An isoleucine on a helix near the N-terminus stood at the centre of the site, with strand residues and a second, partly hydrophobic helix nearby. It belonged to the target, a RelE/ParE family toxin of a type II toxin-antitoxin system from Betaproteobacteria, and the binder was a nanobody. All structures were modelled rather than measured, so every effect on binding should be read as a prediction.

Target sequence: MCAIGVHSQGMALFHFIETSIFTAQVKELLTDDEYRELQRRLIDNPETGDLMEGTGGARKVRHGARGKGKSGGVRAIYYYAKQDGQIFMLVIYPKSEQDNLSKAQRNALKSIIKELDDGS

Starting nanobody: QVQLVESGGGLVQPGGSLRLSCAASGFNFLLHLIIWVRQAPGKGPEWIAYIFLLIFITRDDSTKGRFTISRDNAKNTLYLQMTSLKPEDTALYYCARESLFSGDLDYRGPGTQVTVSS

Residues were numbered sequentially along each chain. The central isoleucine, target I21, met binder L33, Y50, F52 and I57, while CDR3 placed F101 against the target's strands. Each trial mutated the template, meaning the best design so far, beginning with the starting nanobody.

## Trial 1: T58I

Binder T58, in CDR2, had no lasting contact with the target. Isoleucine was expected to make little difference, and the template was kept. The new side chain found no partner either, which probably explained the indifference.

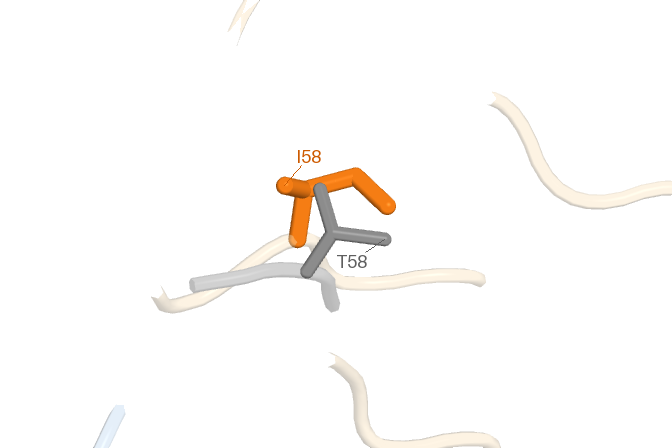
T58I, with the old side chain gray and the new one orange; target residues, blue in close-ups, were too distant to draw. Only one of the repeated predictions is pictured each time, with dashes for its possible hydrogen bonds; some don't hold up in repeat predictions, and the text doesn't count them.

## Trial 2: L54D

L54 of CDR2 only grazed target Q105. Aspartate was expected neither to help nor to hurt, and was not adopted. It grazed the same residue, suggesting a peripheral position that could accept a charge.

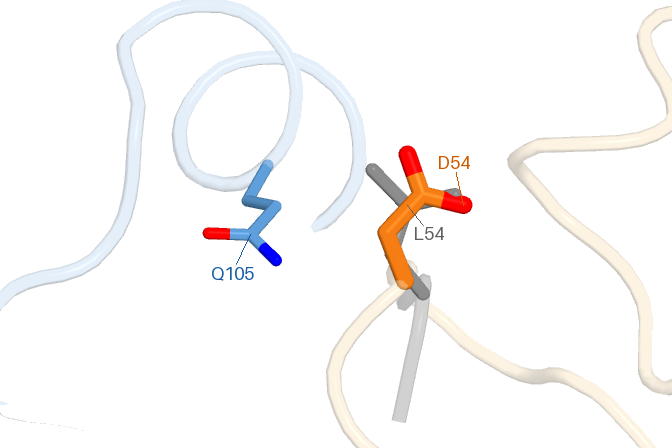
L54D beside target Q105.

## Trial 3: L31S+Y50L+L54D

Binder L31 lay against target A108, Y50 covered target S20, I21 and A24, and L54 skimmed target Q105. Together the mutations were expected to help, and this variant became the template. S31 met target A108 and I112, L50 kept only I21, and D54 brushed Q98 and Q105. Binder F52 also gained target V91, and L53 gained A108. Smaller side chains may have let CDR2 settle closer, although no single mutation could be credited.

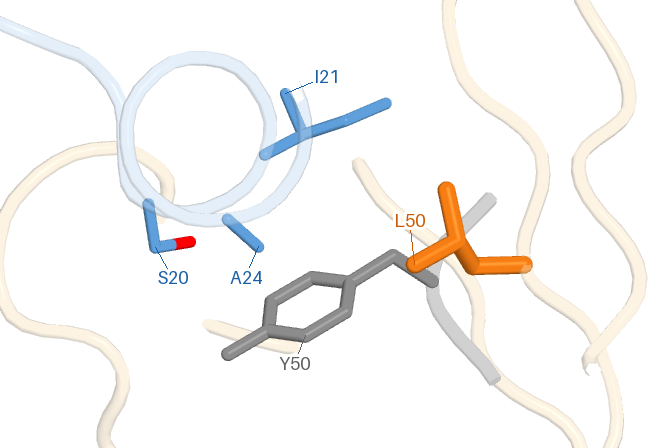
Y50L with target S20, I21 and A24.

## Trial 4: L33N

In CDR1, L33 rested on target I21. The change to asparagine was expected to hurt, so leucine stayed. N33 formed a hydrogen bond to target S20 but gave up I21, and the polar bond apparently did not repay the lost hydrophobic contact.

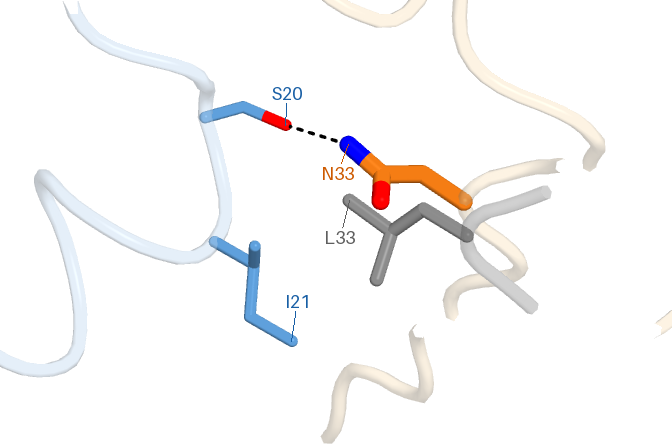
L33N with target S20 and I21.

## Trial 5: L53Y

Binder L53 sat against target A108 and L109 and made a backbone hydrogen bond to Q105. Tyrosine was expected to hurt severely and was rejected. The variant could not be placed reliably on the target, perhaps because a long, hydroxyl-tipped ring did not fit beside the helix.

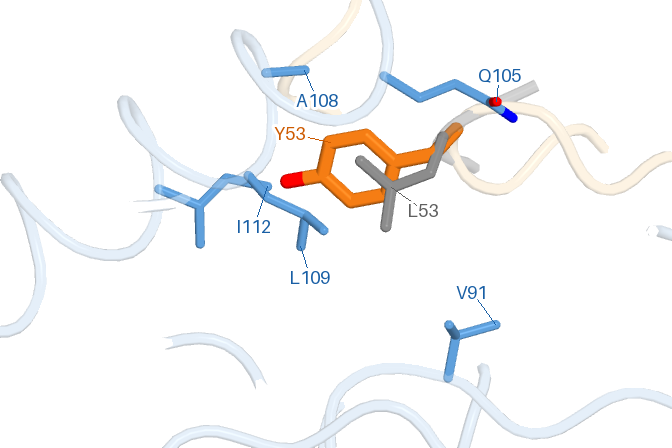
L53Y overlaid on the template's pose, with target V91, Q105, A108, L109 and I112.

## Trial 6: S31L+D54L+F56H

Binder S31 contacted target A108 and I112, D54 lightly touched target Q98 and Q105, and F56 just reached target E97. The combination was expected to hurt, leaving the template unchanged. The restored leucines added contacts, L31 with target S111 and L54 with target L101, while H56 stayed marginal and binder I57 lost target I21. That loss may have outweighed the gains, but the mutations' effects could not be separated.

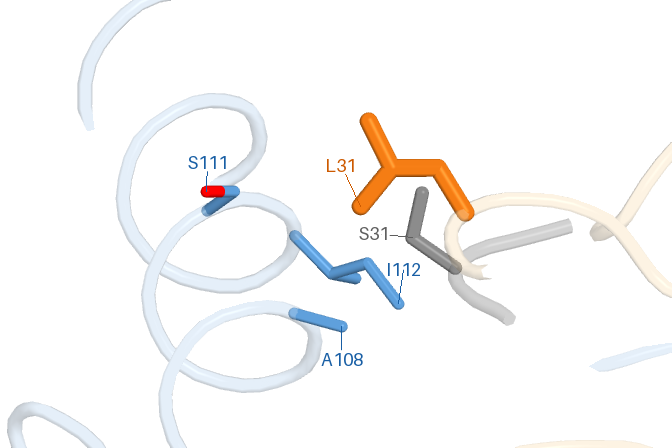
S31L with target A108, S111 and I112.

## Trial 7: E98R

E98, in CDR3, formed a hydrogen bond with target S20. Reversing its charge left predicted binding about the same, and glutamate was retained. Arginine scarcely reached S20, which suggested that this bond contributed little.

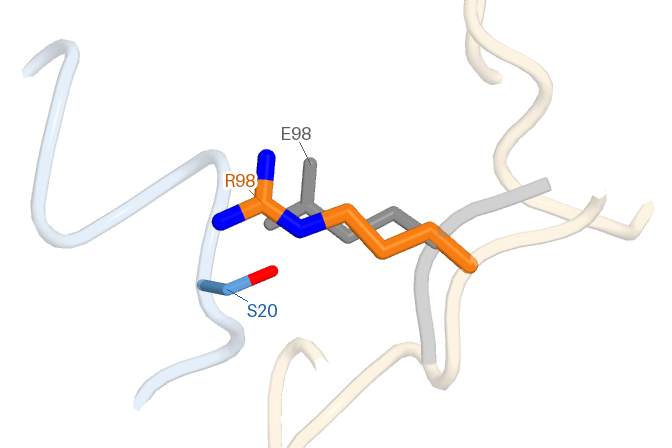
E98R beside target S20.

## Trial 8: F52G+D104T+L105I

Binder F52 bridged target I21, V91 and I112, whereas D104 and L105 of CDR3 had no stable partners. These mutations were expected to hurt and were discarded. G52 hardly touched I21, the two CDR3 positions remained unengaged, and binder L30 and S31 lost their contacts with the second helix. A cavity left by the ring was a plausible cause, although F52G was not tested alone.

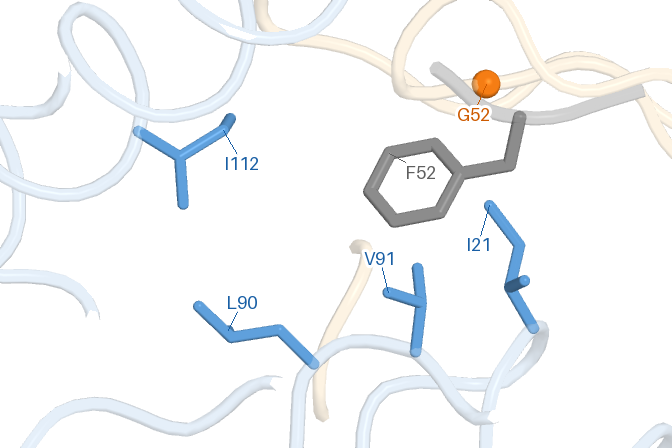
F52G with target I21, L90, V91 and I112.

## Trial 9: L53F

The template's L53 lay along target A108 and L109, with its backbone hydrogen bond to Q105. Phenylalanine was expected to hurt, and leucine was kept. No dependable binding geometry emerged. Since phenylalanine lacks tyrosine's hydroxyl, the bulk or flat shape of the ring seemed to be the shared difficulty.

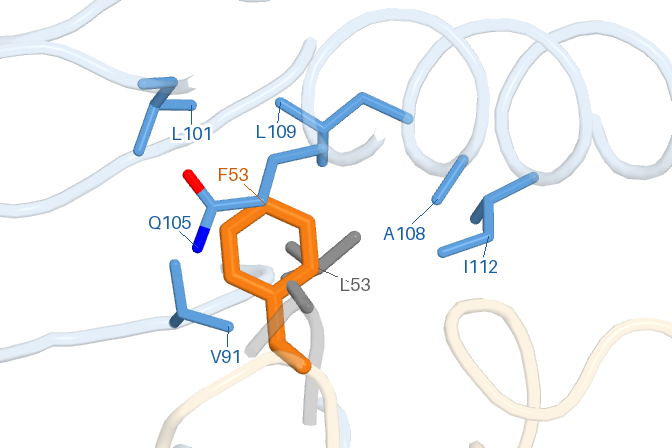
L53F with target V91, L101, Q105, A108, L109 and I112.

## Trial 10: L50Y+F52H+L100F

Binder L50 and F52 shared target I21, with F52 also reaching V91 and I112. Binder L100 leaned on target T19 and formed a backbone-to-backbone hydrogen bond with S20. This set was expected to hurt greatly and was dropped. The complex was too uncertain for contacts to be assigned. Polarity at position 52 or crowding by the other two new rings could have contributed.

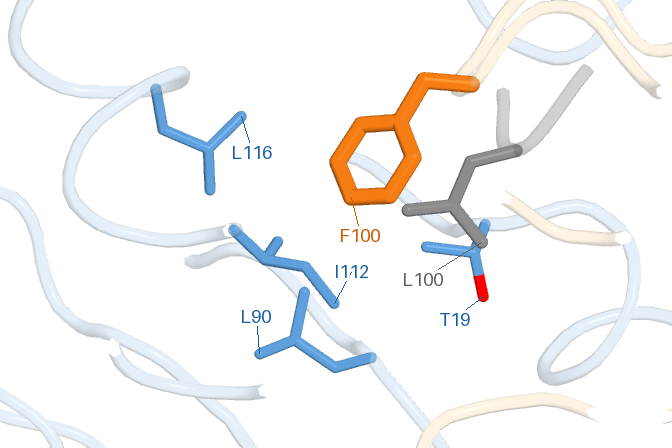
L100F with target T19, L90, I112 and L116.

## Trial 11: L50M+F52Y+L53R

Between them, binder L50, F52 and L53 covered target I21, V91, A108, L109 and I112. Their joint replacement was expected to hurt badly, so the template stood. With no trustworthy placement to inspect, one possible explanation was the cost of bringing a charge and a hydroxyl onto a nonpolar surface.

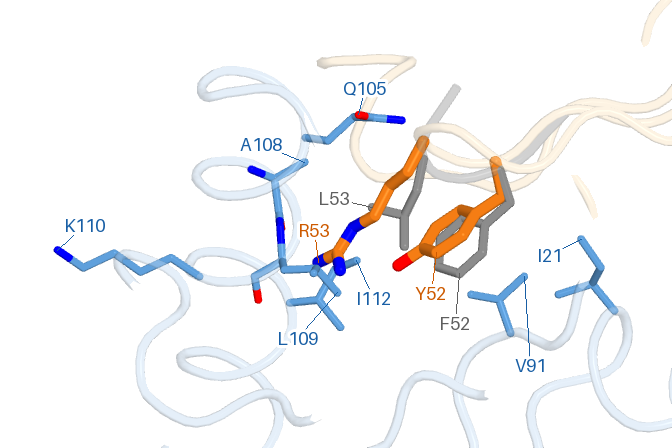
F52Y and L53R overlaid on the template's pose, with target residues including I21, V91, L109 and I112.

## Trial 12: I57F

I57 of CDR2 touched target I21 and Q25. Here phenylalanine was expected to help, and it entered the template. The ring met the same two residues, so the contacts alone did not explain the gain. Its broader face may have covered this turn of helix more fully.

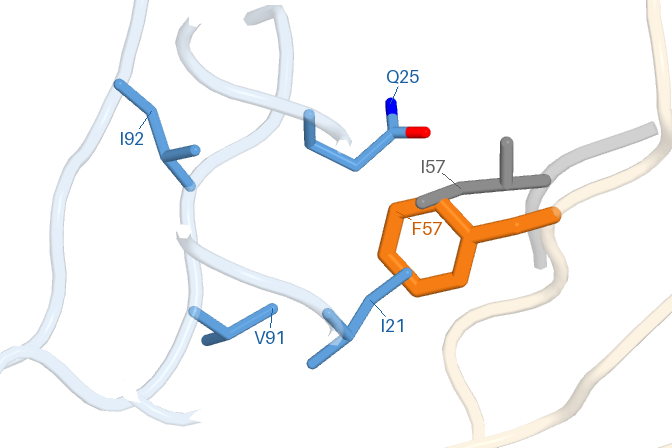
I57F with target I21, Q25, V91 and I92.

## Trial 13: F52L

Binder F52 still spanned target I21, V91 and I112. Trimming it to leucine was expected to help, and the mutation was carried forward. L52 kept I21 and V91 but released I112. A smaller, branched side chain probably fitted more easily while keeping the patch hydrophobic, which glycine could not do.

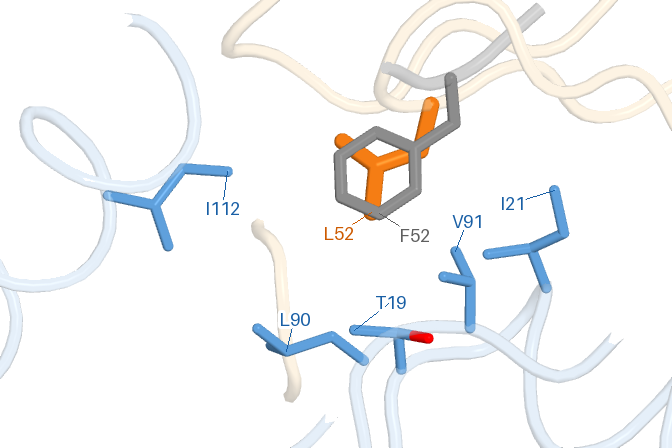
F52L with target T19, I21, L90, V91 and I112.

## Trial 14: L52S+L53Y+F57S

In the new template, L52 touched target I21 and V91, L53 engaged target Q105, A108, L109 and I112, and F57 covered target I21, A24, Q25 and E28. Replacing all three was expected to hurt substantially, and none of the mutations was kept. The nanobody had no well-defined position on the target. The serines presumably removed needed hydrophobic surface, but L53Y had been very unfavorable alone, so their share was unknown.

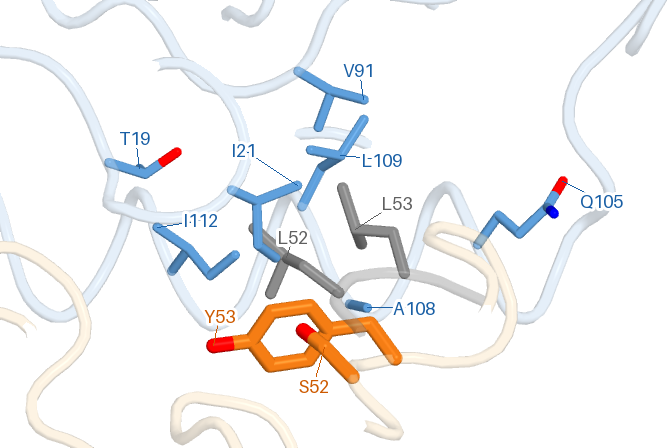
L53Y and L52S with target residues including I21, V91, L109 and I112.

## Trial 15: L50M

Binder L50 contacted only target I21. No appreciable change in binding was expected from methionine, and the template kept leucine. M50 held I21 and added target S20, suggesting that either flexible, nonpolar side chain could serve.

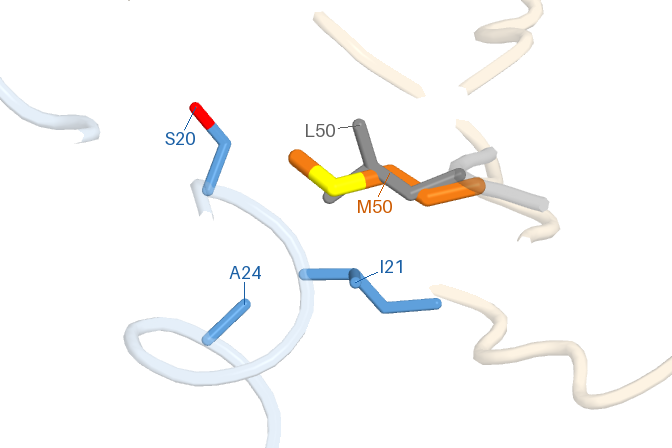
L50M with target S20, I21 and A24.

## Trial 16: L30G

L30 of CDR1 lay over target A104 and A108. Removing its side chain was expected to be roughly neutral, and the template was unchanged. Glycine kept only a faint contact with A108, so this shallow packing probably added little.

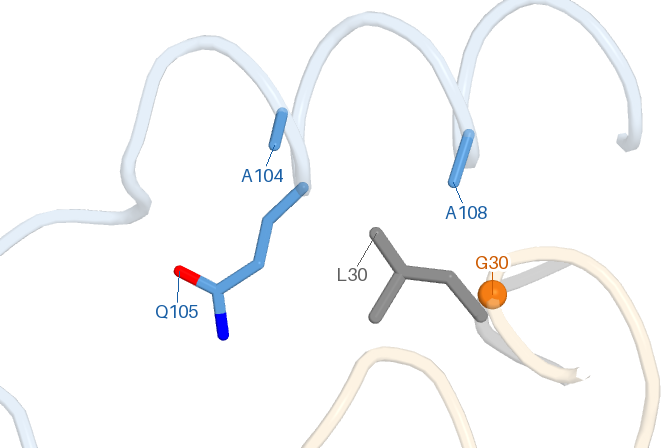
L30G with target A104, Q105 and A108.

## The final design and the target's preferences

The best design overall came from trial 13 and carried L31S+Y50L+F52L+L54D+I57F. It was predicted to bind far better than the starting nanobody, with a confidently modelled interface.

Final nanobody: QVQLVESGGGLVQPGGSLRLSCAASGFNFLSHLIIWVRQAPGKGPEWIALILLDIFFTRDDSTKGRFTISRDNAKNTLYLQMTSLKPEDTALYYCARESLFSGDLDYRGPGTQVTVSS

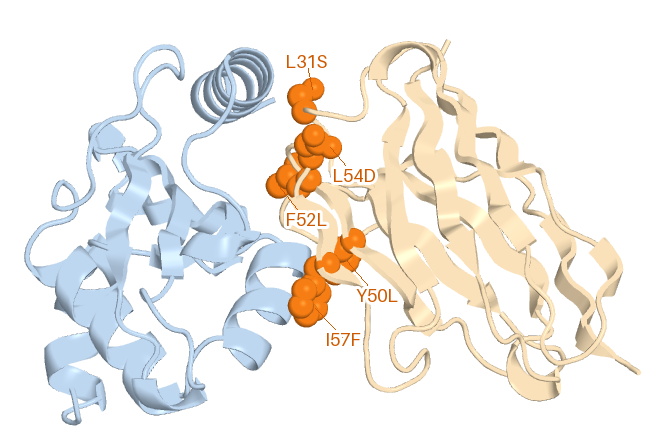
The final complex, with the target pale blue, the binder pale orange and the side chains that differed from the start as orange spheres.

The predictions favored closely fitted hydrophobic cover for target I21, supplied by binder L33, L50, L52 and F57. Leucine was preferred to phenylalanine at position 52, phenylalanine to isoleucine at 57, and either leucine or methionine served at 50. Against target A108, L109 and I112, binder position 53 favored leucine over both aromatic replacements. In CDR3, L100 met target T19 and I112, while F101 lay among target I17, F88, L90 and L116, although neither was mutated alone.

Binder positions 30, 54, 58 and 98 tolerated the single mutations tried. The changes to avoid, according to the predictions, were a ring at position 53, asparagine at 33, and combinations that stripped hydrophobic side chains from the centre of CDR2 or brought polar or charged groups into it.